# Side-chain swaps in a minibinder against mesaconyl-CoA hydratase

A phenylalanine in a proline-rich loop was the most distinctive residue of the site on the target, mesaconyl-CoA hydratase. The rest of the site mixed helices with loops, and nonpolar side chains with polar ones.

Target sequence: MSESVDAKPRRIVQRGLWFEEFETGAVYEHRPGRTVTEADNVLFTTLTMNTQALHLDAAFADELPPFNARLVNSMFTLSTLVGLSVAQLTQGTIVGNLGFSEIAFPKPVFHGDTLYAETEIVEKRESRSRPGEGIVTFAHTGRNQHGDVVATAVRKTMVRKRPEGQ

Starting minibinder, 89 residues: GQAEFMAEFMQLDFNSQAELMSLLAANGGKADEKEMEKFRKKYLKKYEKLFKKYMDDGDSGVTEDSFAKFRASFEANFEAFMERMAALQ

Structure prediction before any mutation:
Amino acid sequence: MSESVDAKPRRIVQRGLWFEEFETGAVYEHRPGRTVTEADNVLFTTLTMNTQALHLDAAFADELPPFNARLVNSMFTLSTLVGLSVAQLTQGTIVGNLGFSEIAFPKPVFHGDTLYAETEIVEKRESRSRPGEGIVTFAHTGRNQHGDVVATAVRKTMVRKRPEGQ
Amino acid sequence: GQAEFMAEFMQLDFNSQAELMSLLAANGGKADEKEMEKFRKKYLKKYEKLFKKYMDDGDSGVTEDSFAKFRASFEANFEAFMERMAALQ
Repeated sequence: MSESVDAKPRRIVQRGLWFEEFETGAVYEHRPGRTVTEADNVLFTTLTMNTQALHLDAAFADELPPFNARLVNSMFTLSTLVGLSVAQLTQGTIVGNLGFSEIAFPKPVFHGDTLYAETEIVEKRESRSRPGEGIVTFAHTGRNQHGDVVATAVRKTMVRKRPEGQ
Repeated sequence: GQAEFMAEFMQLDFNSQAELMSLLAANGGKADEKEMEKFRKKYLKKYEKLFKKYMDDGDSGVTEDSFAKFRASFEANFEAFMERMAALQ
């Protein structure tokens, strides 16, 4: 009996993009969004040893104009913005994060808001010193459920080129 | 207005968290008292400038009382942080 009759199904592993697959100037819209909860903000803030009452103490924050509620930690928002991009862009294909620039938080995030991320490919270039790798510059934008921009950041990453035979 | 104040506040809050982490990393996780006092004065002054800038903006919601409460909270948090770091030594 020939092996062709018993061929096994092709197995496809979930991944982000190889360097060659990024389209300069394209905007990748990431889904699903992520609703921010009180538990997220409290856990992240305390995990990172931040004790600010504005993030943690409702009795304090509810009485503090103009906030009038606990403010979601901007470090959490930035981290979640990057995290929302991972499955589509860098899952299993990133070598390393080379750094951030141009970080801003145009509008606040509060418990119950939903974060959506999108990423523009600003530029990419091959690495001269690391031939199987390239550098991709991402412009990340986070929006709430109303379309308001709540976070932006520029990020450079080292990304693997496509392996031979793939 | 209020939106502009909030955006500037969150930027300052992010920057202060990032600077604190950098100071701790440079000192091997230990809080050097002189560097930490310099940090406290720097950011308290930046927050004061920010609140004062928007107290004259009637649409901001920022008041002298709201700054006073924030200042007290910032000072208390900093003192608690320094006590925690001293206890770890």

All structures and binding outcomes described here were predicted by computer, not measured. Each design was made by swapping binder residues in the reference, meaning the best design up to that point, and was compared with it.

(1) Carrying histidine in place of Phe14 and methionine in place of Arg84, the binder was predicted to hold the target more weakly than the starting design did. Neither could be placed reliably on the target, so contacts offered no explanation. The starting design remained the reference.

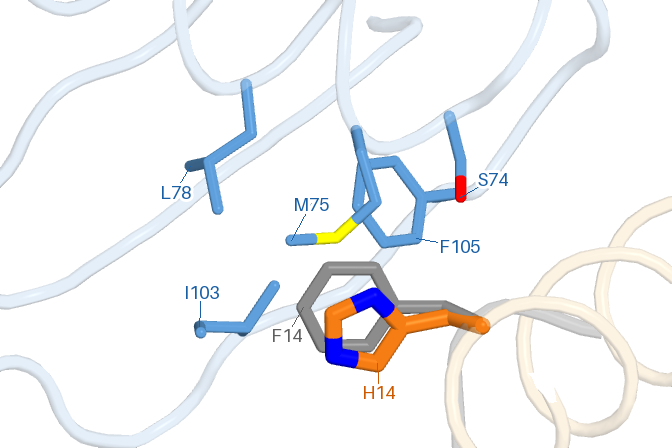
Histidine (orange) in place of Phe14 (gray), with target Ser74, Met75, Leu78, Ile103 and Phe105 (blue). Each close-up shows one of several predicted models, with close polar atoms joined by dashes; a bond that most other predictions lack is treated as absent in the text.

(2) Histidine in place of Phe14, taken alone, amounted to a downgrade in predicted binding and was dropped. The binder's position was again uncertain, but this swap was harmful without any change at position 84, perhaps because histidine is smaller and more polar than phenylalanine.

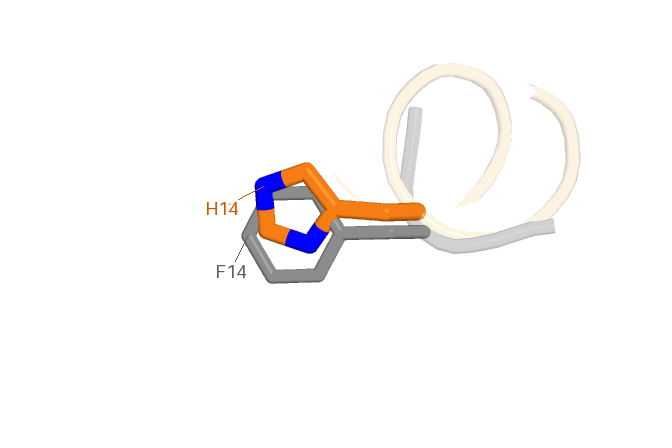
Histidine in place of Phe14, with the old binder laid onto the new pose and no target residue near enough to draw.

(3) Checked in silico, glutamine in place of both Met21 and Phe70 looked like a downgrade, and neither swap was kept. Both replaced nonpolar side chains with amides, but without a dependable model of the complex, the loss could not be traced to any contact.

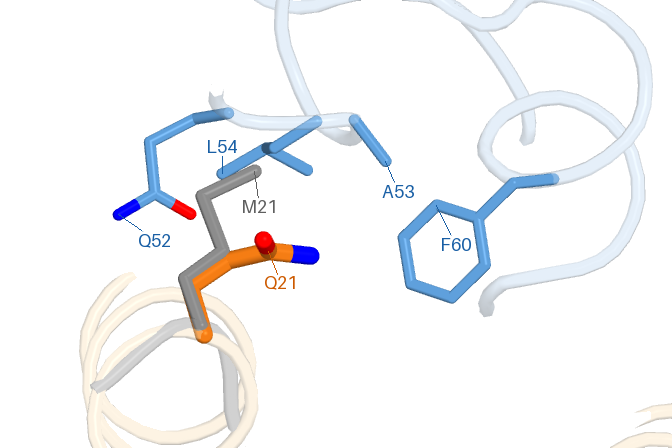
Glutamine in place of Met21, with the old binder laid onto the new pose beside target Gln52, Ala53, Leu54 and Phe60.

(4) Carrying aspartate in place of Ala3, the binder formed a stronger predicted interaction and became the reference. It now took a well-defined position, with Asp3, near the start of helix 1, just brushing target Pro106 and Lys107. Attraction between the carboxylate and the lysine may have helped, although so light a contact did not fully explain the gain.

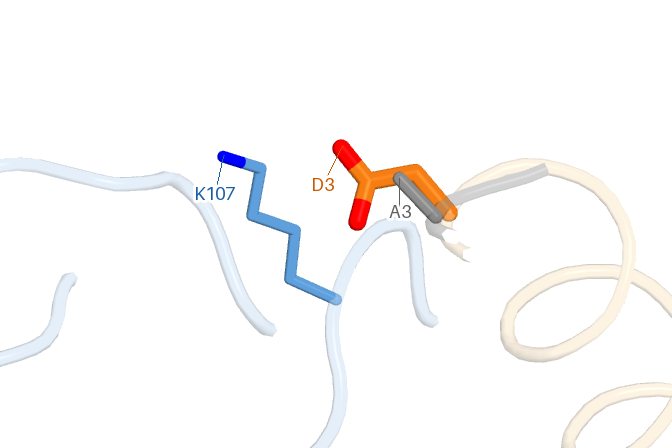
Aspartate in place of Ala3, with target Lys107.

(5) Tyrosine in place of Phe9 was a neutral swap for predicted binding and was not adopted. Either ring, projecting from helix 1, rested against target Leu54, Phe67 and Leu71. This nonpolar patch apparently tolerated the added hydroxyl without gaining from it.

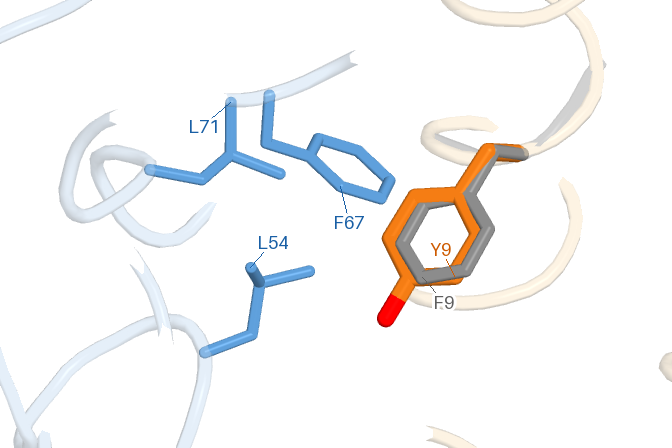
Tyrosine in place of Phe9, with target Leu54, Phe67 and Leu71.

(6) In the computed comparison, tyrosine in place of Phe9 together with tryptophan in place of Phe14 looked like a large downgrade, and the reference stood. Phe14, on helix 1, had nestled among target Met75, Leu78, Ile103 and Phe105, whereas the new design had no reliable placement. Since Tyr9 alone had been neutral, tryptophan was the likely cause, its double ring probably too bulky for that hydrophobic pocket.

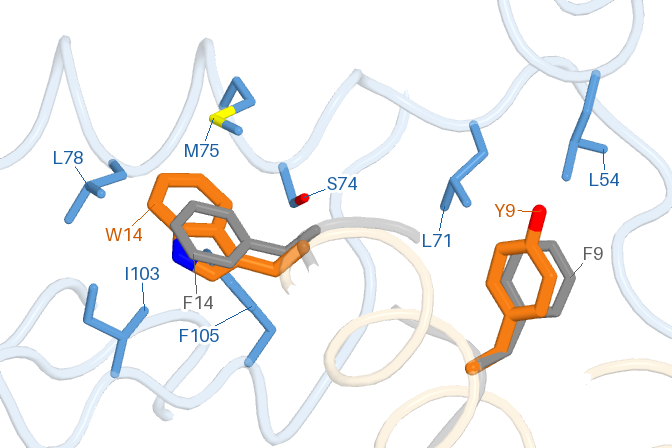
Tryptophan in place of Phe14 and tyrosine in place of Phe9, laid onto the earlier pose beside target Leu54, Leu71, Met75, Leu78, Ile103 and Phe105.

(7) With valine in place of Leu88, the modelled interaction about matched that of the reference, which was retained. Neither side chain, at the end of helix 3, kept a steady contact with the target, so shortening it probably mattered little.

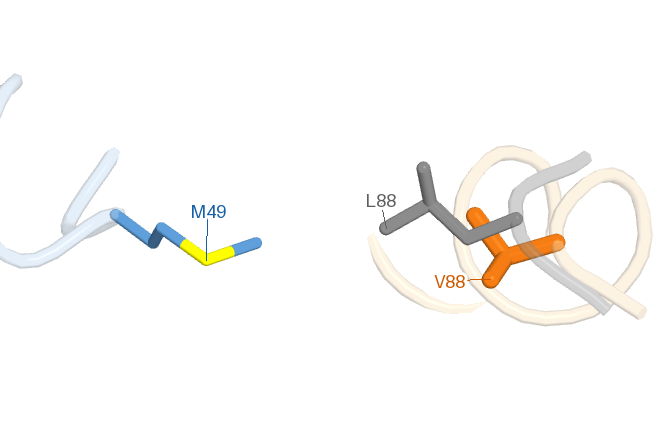
Valine in place of Leu88, with target Met49.

(8) Glutamine in place of Met10 and histidine in place of Gln17, both on helix 1, amounted to a predicted upgrade and were carried forward. Met10 had lain against target Leu71, Phe105, Lys107 and Pro108. Glutamine kept most of that packing and added hydrogen bonds to the backbone of target Phe105 and Lys107. Loops often leave backbone groups free for an amide to pair with.

Binder Gln17 had hydrogen-bonded to target Asn50 and Asn73 and touched target Met75. Histidine kept the Asn50 bond and Met75 contact, packed against Asn50 too, and bonded to the side chain and backbone of target Thr48. Binder Leu24 also came to rest on target Met49. The richer polar network plausibly explained the gain, but neither swap could be credited alone.

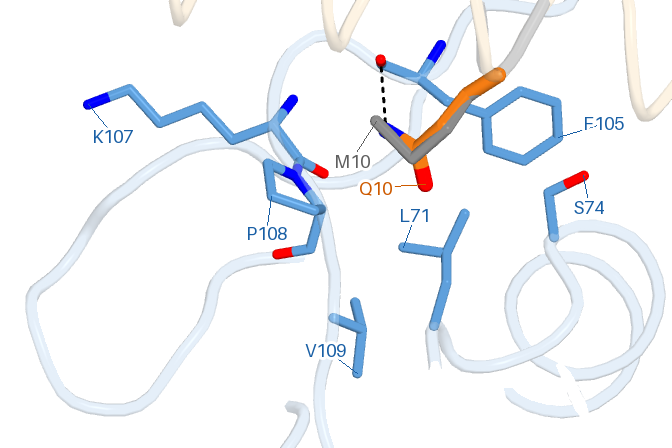
Glutamine in place of Met10, with target Leu71, Phe105, Lys107 and Pro108.

(9) Checked in silico, leucine in place of Lys69 with lysine in place of Asn77 looked like a large downgrade, and both helix 3 swaps were discarded. Position 69 leaned on target Leu64 before and after. Asn77, however, had hydrogen-bonded to the backbone of target Thr51, while lysine merely lay against target Thr51 and Gln52. Trading that bond for a long, charged side chain may have been the cost, though the swaps were not separated.

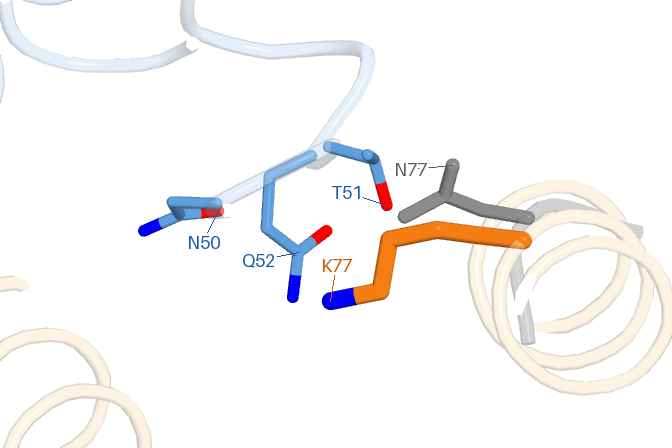
Lysine in place of Asn77, with target Asn50, Thr51 and Gln52.

(10) Carrying leucine in place of Met21, the binder was predicted to bind more strongly and became the reference. On helix 1, methionine had only grazed target Thr48, and leucine grazed target Thr48 and Met75. So small a change explained little, although a less flexible nonpolar side chain may have suited this spot.

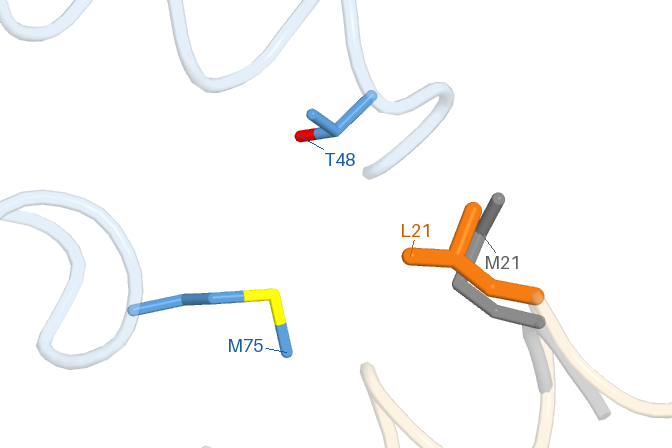
Leucine in place of Met21, with target Thr48 and Met75.

(11) Glycine in place of Ser73 was a downgrade in modelled binding and was set aside. Serine, on helix 3, had sat against target Phe60, which glycine hardly reached. Binder Phe70 replaced Lys69 against target Leu64, and binder Asn77 gained contact with target Ala53. The helix seemed to have settled differently, without making up for the lost packing in this setting.

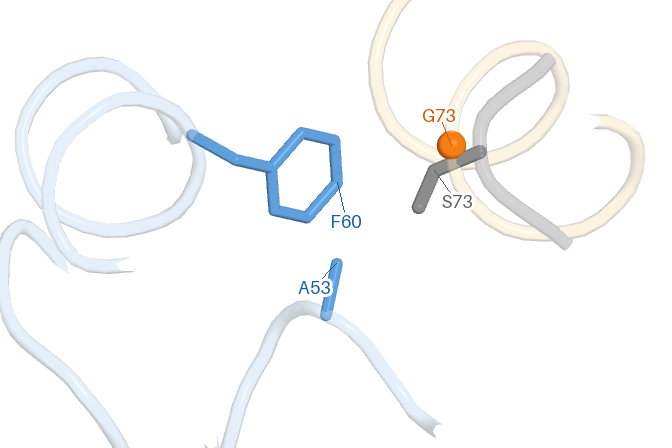
Glycine in place of Ser73, with target Ala53 and Phe60.

(12) By computation, leucine in place of Gln10 with tyrosine in place of Ser66 looked like a large downgrade, and the reference was unchanged. Gln10 had bonded to the backbone of target Phe105 and Lys107, and Ser66, on helix 3, to that of target Pro65. The new design could not be positioned with confidence. Leucine's side chain cannot form hydrogen bonds and tyrosine is far larger than serine, so either swap could have been responsible.

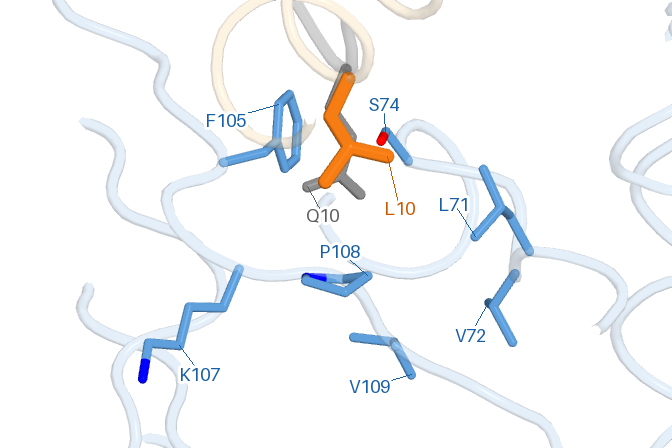
Leucine in place of Gln10, with target Leu71, Phe105, Lys107 and Pro108.

(13) With glutamate in place of Ser66, the predicted interaction was weaker than that of the reference, and the swap was dropped. Glutamate lay against target Leu64 and Pro65 but lost serine's bond to the proline backbone, presumably because a carboxylate cannot donate a hydrogen to a carbonyl. Binder Val62 and Lys69 also parted from target Pro66 and Leu64, respectively. A new hydrogen bond from binder Tyr47 to target Gln52 evidently did not compensate.

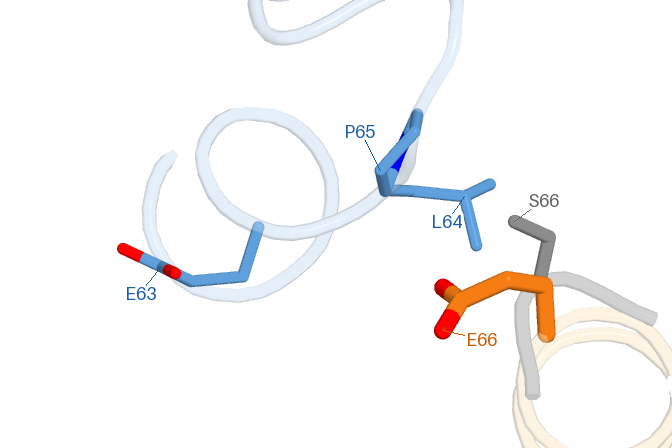
Glutamate in place of Ser66, with target Glu63, Leu64 and Pro65.

(14) Glycine in place of both Ser73 and Asn77 amounted to an upgrade in predicted binding and gave a new reference. Gly73 gave up serine's packing and only skimmed target Ala53 and Phe60. Where Asn77 had bonded to the backbone of target Thr51, Gly77 bonded to that residue through its own backbone. Elsewhere, binder Asp3 formed a salt bridge with target Lys107, binder Leu21 and Thr63 met target Met49 and Pro65, respectively, and binder Lys69 left target Leu64. Because Gly73 alone had hurt, the gain appeared to need Gly77, by itself or in combination. Removing both side chains may have let helix 3 sit closer.

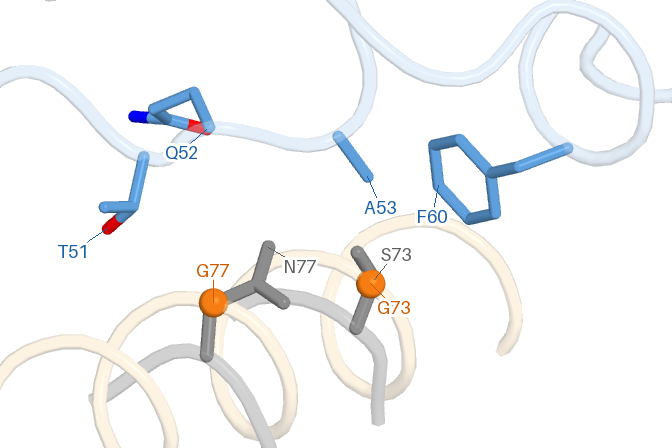
Glycine in place of Asn77 and Ser73, with target Thr51, Gln52, Ala53 and Phe60.

(15) Checked in silico, glutamine in place of Arg84 looked about even with the reference and was not kept. Arginine, late in helix 3, had made no lasting target contact, and glutamine only just reached target Thr51, probably too lightly to matter.

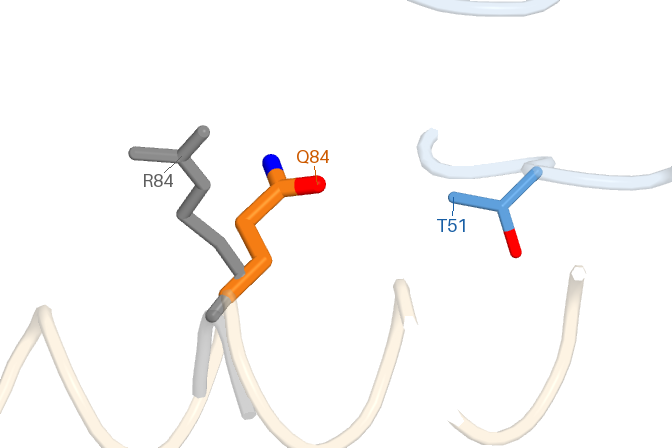
Glutamine in place of Arg84, with target Thr51.

(16) Carrying lysine in place of Gln2 and alanine in place of Glu79, the binder formed a weaker predicted interaction, so the reference stood. Position 2 touched target Pro66 either way, and position 79, on helix 3, had no steady partner on the target. The losses lay elsewhere: binder Asp3's salt bridge to target Lys107, and the packing of binder Leu21 and Thr63 against target Met49 and Pro65. A positive charge beside Asp3 may have competed for its carboxylate, but neither swap was tested alone.

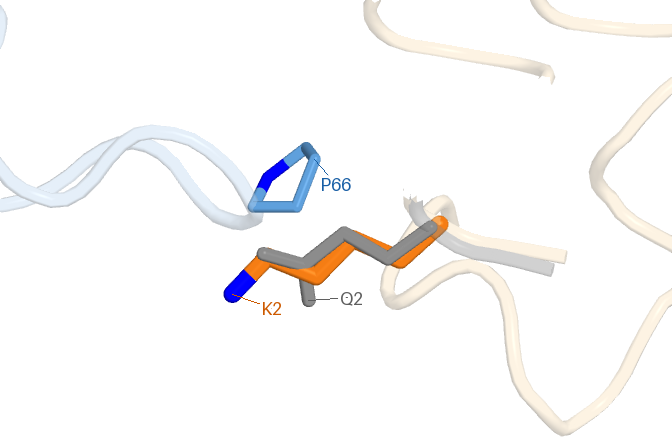
Lysine in place of Gln2, with target Pro66.

(17) Alanine in place of Ser16 was neutral for computed binding and was not adopted. Neither residue at this helix 1 position engaged the target consistently. Binder Gln11 lost its hydrogen bond to the backbone of target Ile103, apparently at little cost.

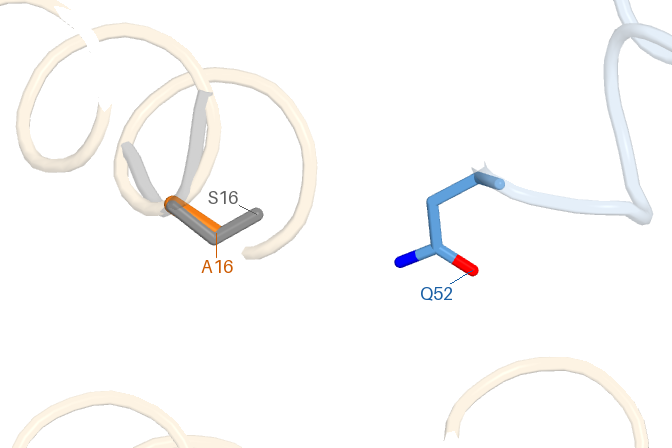
Alanine in place of Ser16, with target Gln52.

Design 14 was the best overall, with far better predicted binding than the start. It carried Asp3, Gln10, His17, Leu21, Gly73 and Gly77.

Final sequence: GQDEFMAEFQQLDFNSHAELLSLLAANGGKADEKEMEKFRKKYLKKYEKLFKKYMDDGDSGVTEDSFAKFRAGFEAGFEAFMERMAALQ

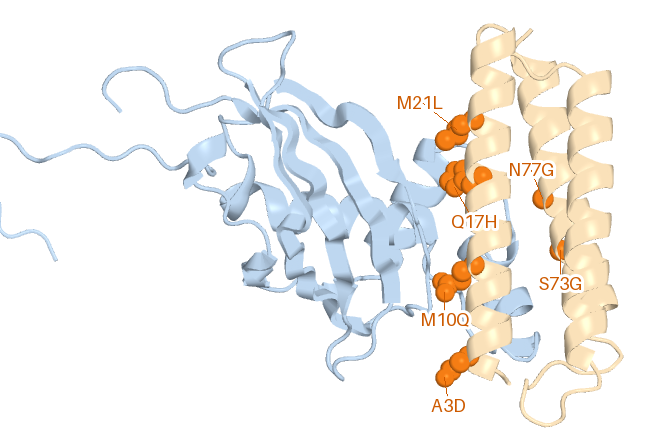
The whole final complex, with the target pale blue, the binder pale orange and the side chains that differ from the start as orange spheres.

The predictions favored a binder that combined nonpolar packing with hydrogen bonds to the target's backbone. On helix 1, position 9 accepted phenylalanine or tyrosine against target Leu54, Phe67 and Leu71, while position 14 did best with phenylalanine in the pocket beside target Phe105. The favored polar residues were Asp3 opposite target Lys107, Gln10 along the backbone of the same loop, and His17 among target Thr48, Asn50 and Asn73, the last two having been introduced together. Binder Phe5 and Met6 covered target Pro66 and Phe67, and binder Leu21, Leu24, Phe81 and Met85 gathered around target Met49, though of these only position 21 was varied.

On helix 3, where Phe70 and Phe74 met target Leu64 and Gln52, the predictions favored a small hydrogen-bond donor at position 66 and glycines together at 73 and 77. Swaps at the peripheral positions 16, 84 and 88 made little difference on their own. The predictions argued against histidine or tryptophan at 14, glutamate at 66 and glycine at 73 alone. Less certainly, because each came with another swap, they also disfavored leucine at 10, tyrosine at 66, glutamine at 21 or 70, and lysine at 2 or 77.